Target, 7,8-dihydroneopterin aldolase from a Flavobacteriales bacterium: MNSIHINGIKGYGYHGCMEEESLIGQLYVVDVILRTDFTEAARTDDLKKTVDYVEVNRVVQEQLRKRSKLIETVTLRIAEDLMKLEGVEGVEVKVCKPSPPINGDVEAVCTTVTL

Starting antibody Fv: VH: EVQLQESGPSLVKPSQTLSLTCSVTGDSDDLFARSWIRKFPGNKLEYMGYIYYRGRTNYHPSLKSRISITRDTSKNQYYLQLNSVTTEDTATYYCARGILDYWGQGTSVTVSS VL: DIVLTQSPATLSVTPGDSVSLSCRASQSVGKRLHWYQQKSHESPRLLIKYISLLESGIPSRFSGSGSGTDFTLSINSVETEDFGMYFCQQDSSKSSTFGGGTKLEIK

The two are predicted to dock like this:
């Protein structure tokens, strides 16, 4: 499987059901796997023939800024928008909410969407 | 809310060039493909082609010699030109974007003497 | 070009019936198969994306299924506002194509 991995995209967001989450926010971490055929780009060393990860980051950041109650919602929105980029055949998107508001010492709650 | 609106002539003579404009409001969509689709009498849809953010275009093979899709990002508009039209180009023309999740209202174009 | 063949061409039903519309591709389209509704005097509206994902605002009586080359749009308990044209569309190749459509009409 040919893929591009863009790991550790950090963006500030206000997601969650708690009122404090909508006011204070936190730093979210997004990992993206893009399934794409970059064979021609690799053979010709041509940046224009592969997916532009600056565009990927822009999609991720824009969607993180749109508050939702569920991280599942923002994860799905990111995946759907990435599928609209030229050259993207499939995606896997993981969004992690660090410091979730649950009892215990939980480092993060993460959601993965695969399209 | 993203909105697309087609504009241009409703009547074009055979052998002339059909020129249509799609105006986009309500959101920046500079990352996604911008498409032209037409619907013939008889409810047949044809994907005519697209222009992508980085300027790459792709056209339906049957239109490749006659079609041009361009854009003006400063006006948030994109354009269709279809040269050497015939009566077989009579259709309703739509602009759309992305995976065709947003469509314009459509504009009816008749090619007739 | 990938040819999408929709069947039946016309489907006559009574409100309350459940129906299935077929779309067959001439070669695999992966997950890049989408469904649209077009009512008289309206623009097409996206119903289902990526085979089975319901577009926001579309009633849950609509669902999509299939894989490879065989795809189905299902409507559970047709309502009067559902009559119109239904199209499948693939965008797995540079030359995206539409199916010929199925007209859903009142019996």
């Amino acid at each position: 499987m040919n893929s591009i991995h863009i790991n550790g995209i950090k963006g500030y967001g206000y997601h969650g059901c708690m009122e404090e989450e909508s006011l204070i926010g936190q730093l979210y971490v997004v990992d993206v796997i893009l399934r794409t055929d970059f064979t021609e780009a690799a053979r010709t060393d041509d940046l224009k023939k592969t997916v532009d990860y600056v565009e990927v980051n822009r999609v991720v950041q824009e969607q993180l800024r749109k508050r939702s109650k569920l991280i599942e919602t923002v994860t799905l929105r990111i995946a759907e928008d990435l599928m609209k980029l030229e050259g993207v055949e499939g995606v896997e998107v993981k969004v992690c909410k660090p410091s979730p508001p649950i009892n215990g010492d939980v480092e993060a709650v993460c959601t993965t969407v695969t399209l | 809310e993203v909105q697309l609106q087609e504009s241009g002539p409703s009547l074009v003579k055979p052998s002339q060039t059909l020129s249509l404009t799609c105006s986009v409001t309500g959101d920046s969509d500079d990352l996604f493909a911008r498409s032209w689709i037409r619907k013939f009498p008889g409810n047949k849809l044809e994907y005519m082609g697209y222009i992508y953010y980085r300027g790459r275009t792709n056209y339906h093979p049957s239109l490749k010699s006659r079609i041009s899709i361009t854009r003006d990002t400063s006006k948030n508009q994109y354009y269709l030109q279809l040269n050497s039209v015939t009566t077989e180009d009579t259709a309703t023309y739509y602009c759309a974007r992305g995976i065709l999740d947003y469509w314009g209202q459509g504009t009816s174009v008749t090619v007739s003497s | 070009d990938i040819v999408l063949t929709q069947s039946p061409a016309t489907l006559s039903v009574t409100p309350g019936d459940s129906v299935s519309l077929s779309c067959r591709a001439s070669q695999s389209v992966g997950k890049r198969l989408h469904w649209y509704q077009q009512k008289s005097h309206e623009s097409p509206r996206l119903l289902i994306k990526y085979i089975s994902l319901l577009e926001s605002g579309i009633p849950s009586r609509f669902s999509g299924s299939g894989s490879g080359t065989d795809f189905t749009l299902s409507i559970n308990s047709v309502e009067t506002e559902d009559f119109g044209m239904y199209f499948c569309q693939q965008d797995s190749s540079k030359s995206s194509t539409f199916g010929g459509g199925t007209k859903l009409e009142i019996k």

The site comprised helical residues, including Glu55, Arg58, Glu80, Met83 and Lys84, loops spanning Leu47 to Asp52 and Leu85 to Val88, and strand residues Glu89, Thr114 and Leu115. Antibody residues are marked HC (heavy chain) or LC (light chain) and numbered sequentially along each; unmarked residues belong to the target. All structures and binding outcomes were computed predictions, not measurements.

The mutant combining HC Phe32Tyr, HC Tyr50Phe, HC Arg54Ile and LC Leu53Phe was predicted to be severely impaired relative to the starting parent. HC Phe32 had rested against Asp81, Lys84 and Leu85, and HC Arg54 had hydrogen-bonded to the Thr50 backbone, which an isoleucine side chain cannot do. The other two positions had contributed little contact. No reliable pose emerged, leaving the responsible mutation unidentified.

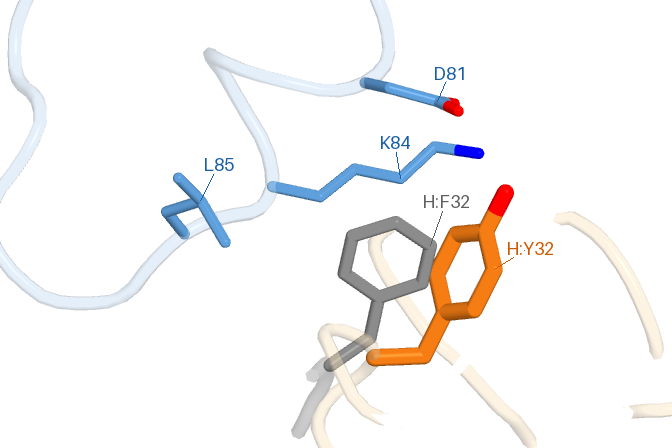
HC Phe32Tyr, overlaid on the parent pose near Asp81, Lys84 and Leu85, with the old side chain gray, the new one orange and target residues blue. These views use one predicted model apiece and draw its polar contacts as dashes; the description keeps to bonds found in a majority of the models.

Introducing HC Tyr52Gln, HC Tyr53Thr, HC Arg56Lys and LC Leu53Tyr brought a steep decline in predicted binding. In the parent, HC Tyr52 lay against Leu85 and Glu86, HC Tyr53 against Glu55, and HC Arg56 formed a salt bridge with Glu86. Removing two aromatic rings may have stripped too much surface from CDR-H2, although the mutant could not be placed with confidence.

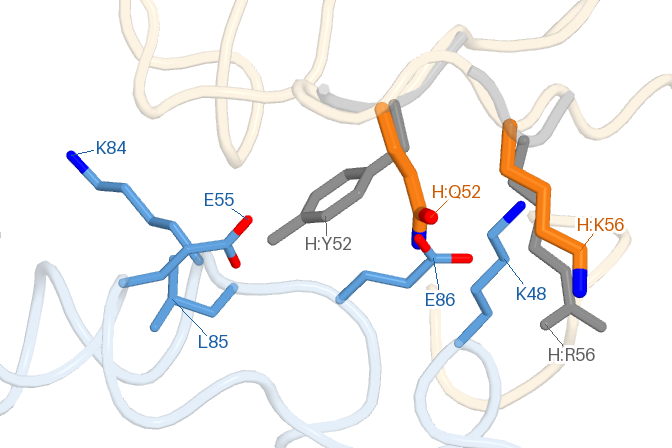
HC Tyr52Gln and HC Arg56Lys, overlaid on the parent pose near Leu85 and Glu86.

Together, HC Tyr52Ser, HC Arg56Glu, LC Lys31Arg and LC Tyr50Phe likely disfavored complex formation strongly. The light-chain positions had contacted Leu115 and Met83, respectively. The heavy-chain mutations removed a ring and put an acid where a cation had paired with Glu86, plausibly causing repulsion, but again the pose was unresolved.

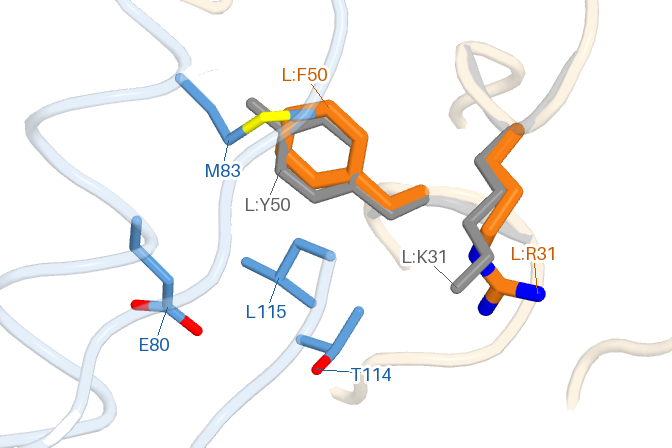
LC Tyr50Phe and LC Lys31Arg, overlaid on the parent pose near Met83 and Leu115.

For HC Asp101Tyr with LC Leu53Tyr, the computed verdict was highly detrimental. HC Asp101 had formed a salt bridge with Lys84, while LC Leu53 only grazed Glu80 and Leu115. Either bulky ring might have been hard to accommodate; no dependable pose was available to distinguish them.

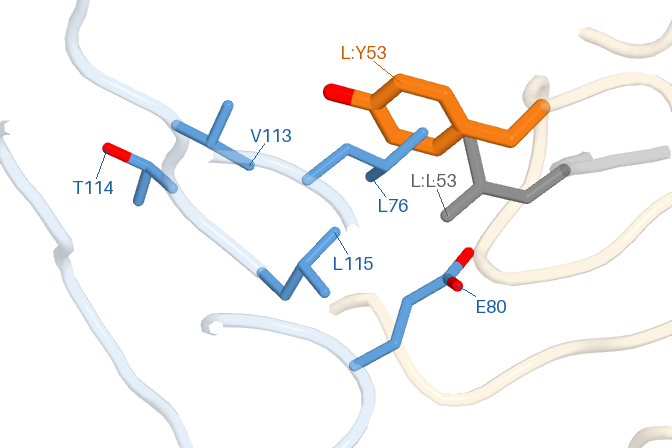
LC Leu53Tyr beside Leu76, Glu80 and Leu115.

Combining HC Phe32Val, HC Tyr50Leu, HC Tyr52Ala and LC Tyr50Lys produced a decline in modelled binding. The antibody adopted a different pose, with HC Val32 against Tyr12, HC Ala52 against Tyr14 and LC Lys50 bonded to the Ser99 backbone. The rings formerly covering Met83 to Glu86 may collectively have anchored the original arrangement.

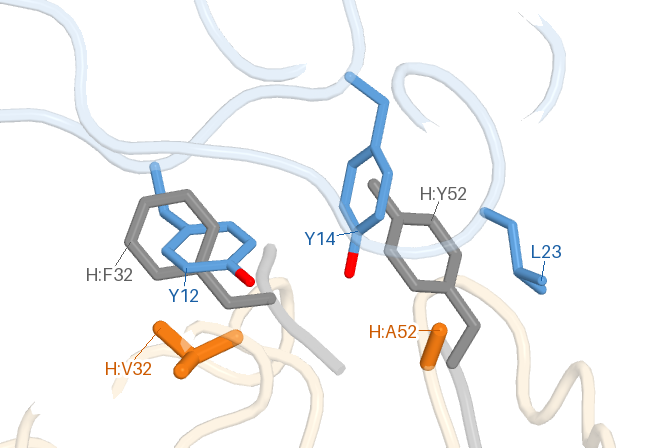
HC Tyr52Ala and HC Phe32Val near Tyr12, Tyr14 and Leu23, with the parent overlaid on the mutant pose.

HC Arg54Lys likely left complex formation essentially unaffected, and was not retained. The hydrogen bond to the Thr50 backbone gave way to a salt bridge with Asp52, suggesting that either flexible cation could find a partner in this loop.

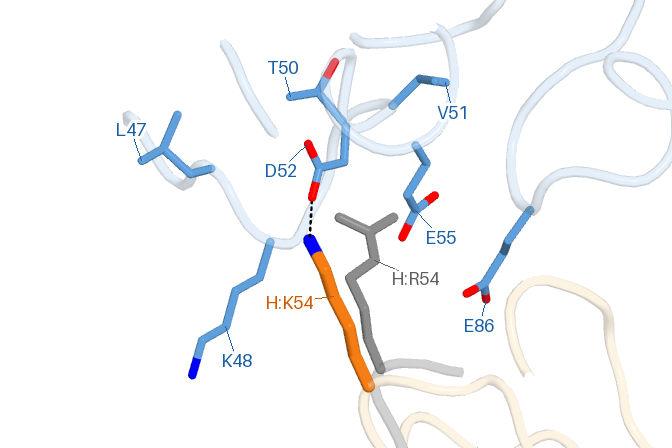
HC Arg54Lys among Thr50, Asp52 and Glu86.

HC Asp30Tyr was predicted to be beneficial, and this mutant became the parent. A salt bridge with Arg58 was replaced by only a glancing contact, so the contacts did not explain the gain.

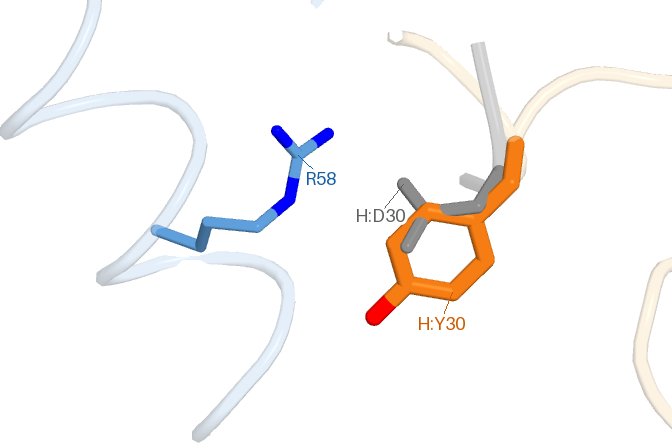
HC Asp30Tyr beside Arg58.

Introducing LC Tyr50Phe alone caused a sharp fall in predicted binding, with no trustworthy pose. The tyrosine had lain against Met83 and Leu115. Its hydroxyl appeared to matter in this parent, although no hydrogen bond accounted for the effect.

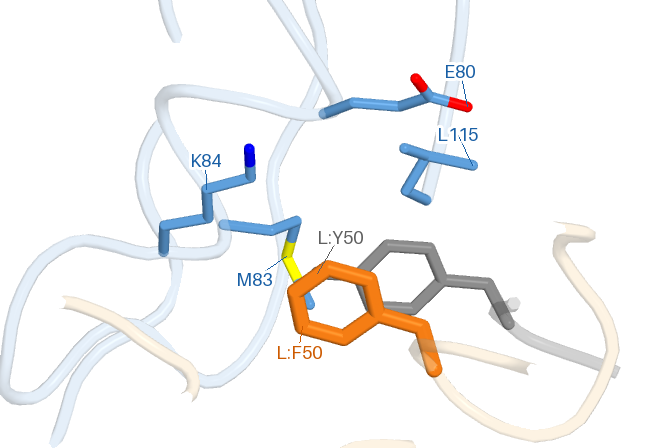
LC Tyr50Phe near Glu80, Met83 and Leu115.

LC Arg32Phe likely disfavored complex formation severely, and its pose was uncertain. The arginine had leaned on Met83 and hydrogen-bonded to the backbones of Met83, Val88 and Glu89. A phenyl ring donates no such bonds, which probably explained the loss.

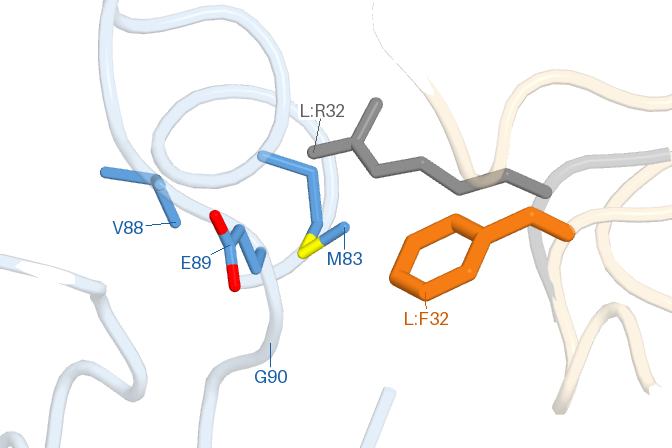
LC Arg32Phe facing Met83, Val88 and Glu89.

The combination of HC Asp29Asn, HC Tyr30Asp, HC Tyr52Trp and HC Tyr53Arg was computed to be beneficial and was carried forward. HC Asn29 removed a negative charge near Glu62, the reversion to HC Asp30 restored the Arg58 salt bridge, and HC Trp52 kept the packing against Leu85 and Glu86. HC Arg53 exchanged a hydrogen bond to Glu55 for salt bridges with both Asp52 and Glu55. Better charge complementarity was a plausible cause, though no single mutation could be credited.

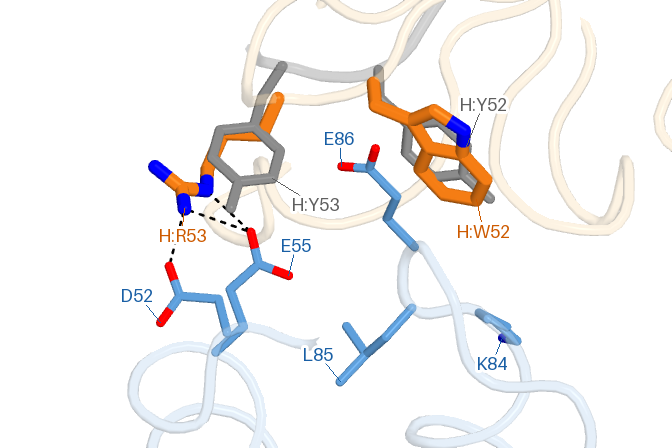
HC Tyr52Trp and HC Tyr53Arg near Asp52, Glu55, Leu85 and Glu86.

Adding HC Leu31Phe and HC Arg56Lys led to a large decline in expected binding. HC Phe31 reached Val59 in addition to Glu55, Arg58 and Leu85, but HC Arg53 no longer packed against Glu55. HC Lys56 lost the arginine's salt bridge with Glu86 and its hydrogen bond to the Lys48 backbone. Crowding by the ring, the shorter reach of lysine, or both could have been responsible.

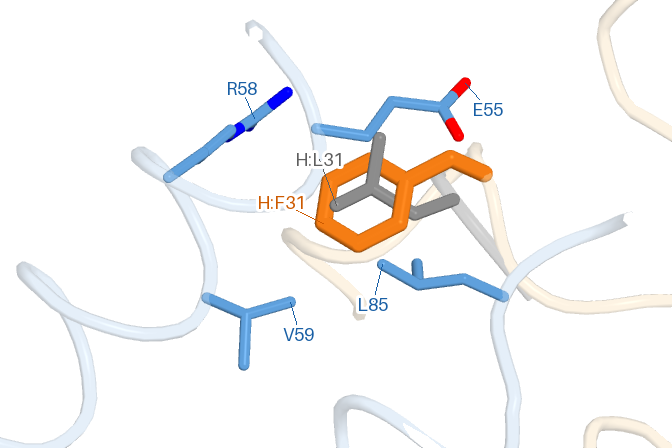
HC Leu31Phe among Glu55, Arg58, Val59 and Leu85.

Jointly, HC Ser28Leu, HC Ala33Ser, HC Arg53Lys and LC Lys31Arg likely disfavored complex formation. The first two gave up faint contacts with Arg58 and Lys84, while LC Arg31 stayed against Leu115. HC Lys53 kept the Glu55 salt bridge but lost Asp52 and lay near the like-charged Arg58, suggesting that the broader guanidinium group better spanned the two acids.

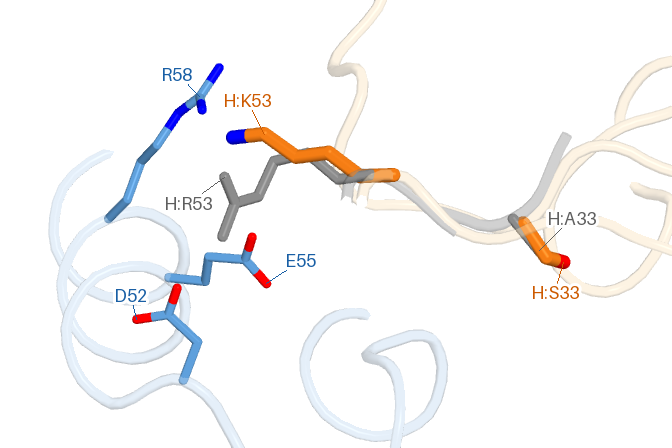
HC Arg53Lys and HC Ala33Ser, with Asp52, Glu55 and Arg58.

The reversion HC Asn29Asp was predicted to be inconsequential and was not kept. HC Asp29 approached the like-charged Glu62 and took over the Arg58 salt bridge from HC Asp30, apparently just exchanging one partner for another. Neutralizing this position had therefore probably contributed little to the earlier gain.

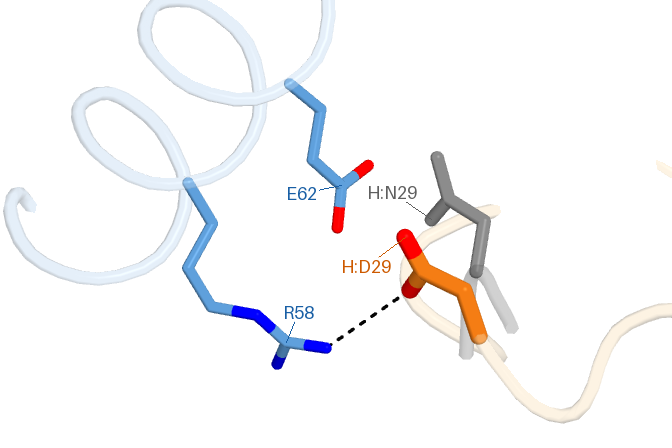
HC Asn29Asp near Arg58 and Glu62.

Introducing HC Arg54Tyr gave a pronounced decline in modelled binding. The Thr50 backbone bond and a salt bridge with Glu86 disappeared, and the tyrosine merely brushed Asp52 and Glu55. HC Arg53 also lost its pairing with Asp52. Given the earlier tolerance of lysine, positive charge seemed to be the important property here.

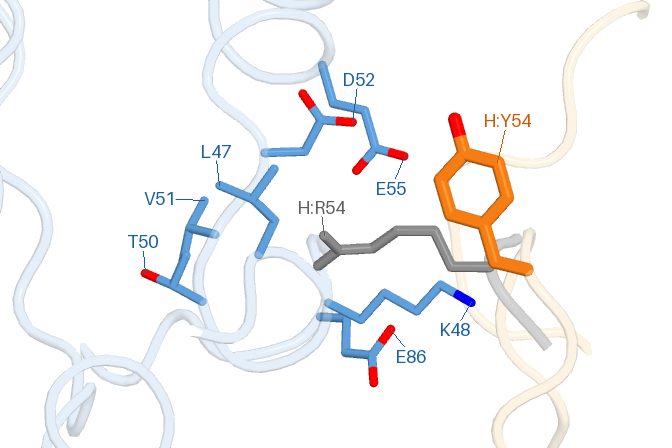
HC Arg54Tyr among Thr50, Asp52, Glu55 and Glu86.

HC Asp101Gln with LC Tyr50Phe likely favored complex formation, and both were retained. HC Gln101 gave up the Lys84 salt bridge for slight contact, but HC Arg97 was no longer close to that like-charged lysine. LC Phe50 packed against Glu80 as well as Met83. Because LC Tyr50Phe alone had been strongly unfavorable in an earlier parent, its effect apparently depended on the accompanying mutation or the intervening heavy-chain changes.

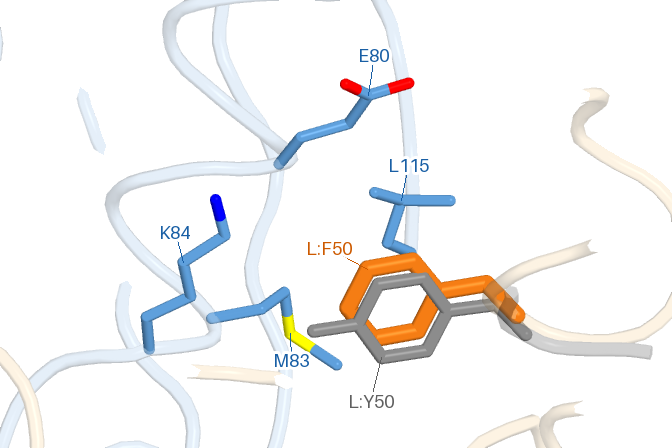
LC Tyr50Phe beside Glu80, Met83 and Lys84.

The best design thus carried HC Asp29Asn, HC Tyr52Trp, HC Tyr53Arg, HC Asp101Gln and LC Tyr50Phe. It was predicted to bind far better than the starting antibody, with a confidently modelled interface.

Final sequence: VH: EVQLQESGPSLVKPSQTLSLTCSVTGDSNDLFARSWIRKFPGNKLEYMGYIWRRGRTNYHPSLKSRISITRDTSKNQYYLQLNSVTTEDTATYYCARGILQYWGQGTSVTVSS VL: DIVLTQSPATLSVTPGDSVSLSCRASQSVGKRLHWYQQKSHESPRLLIKFISLLESGIPSRFSGSGSGTDFTLSINSVETEDFGMYFCQQDSSKSSTFGGGTKLEIK

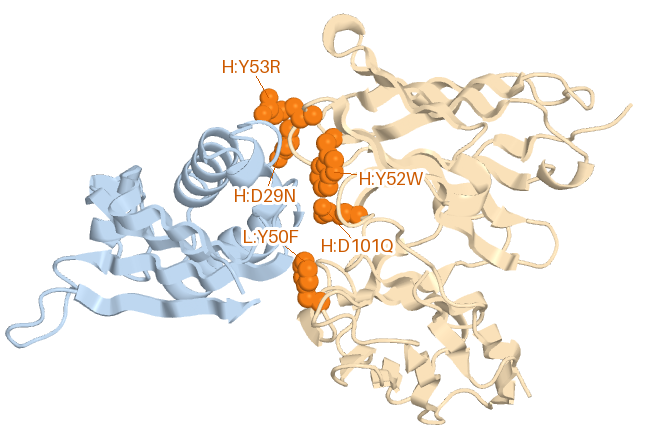
The final complex, with the target pale blue, the antibody pale orange and side chains differing from the start as orange spheres.

Overall, the predictions favored a cationic CDR-H2 facing Asp52, Glu55 and Glu86, with arginine at HC 53 and HC 56 and a positive side chain at HC 54. They also favored hydrophobic cover over Met83 to Leu85 from HC Leu31, HC Phe32, HC Trp52, HC Ile99 and an aromatic at LC 50. LC Arg32 supplied backbone hydrogen bonds, and LC Lys49 paired with Glu80.

The clearest changes to avoid were aromatic replacements of HC Arg54 and LC Arg32. Shrinking the interface rings or shortening the CDR-H2 arginines at HC 53 and HC 56 was also unfavorable, though tested only in combinations. The salt bridges to Arg58 and Lys84 could each be lost in an improved mutant, and removing the LC Tyr50 hydroxyl was favored only in the company of other mutations.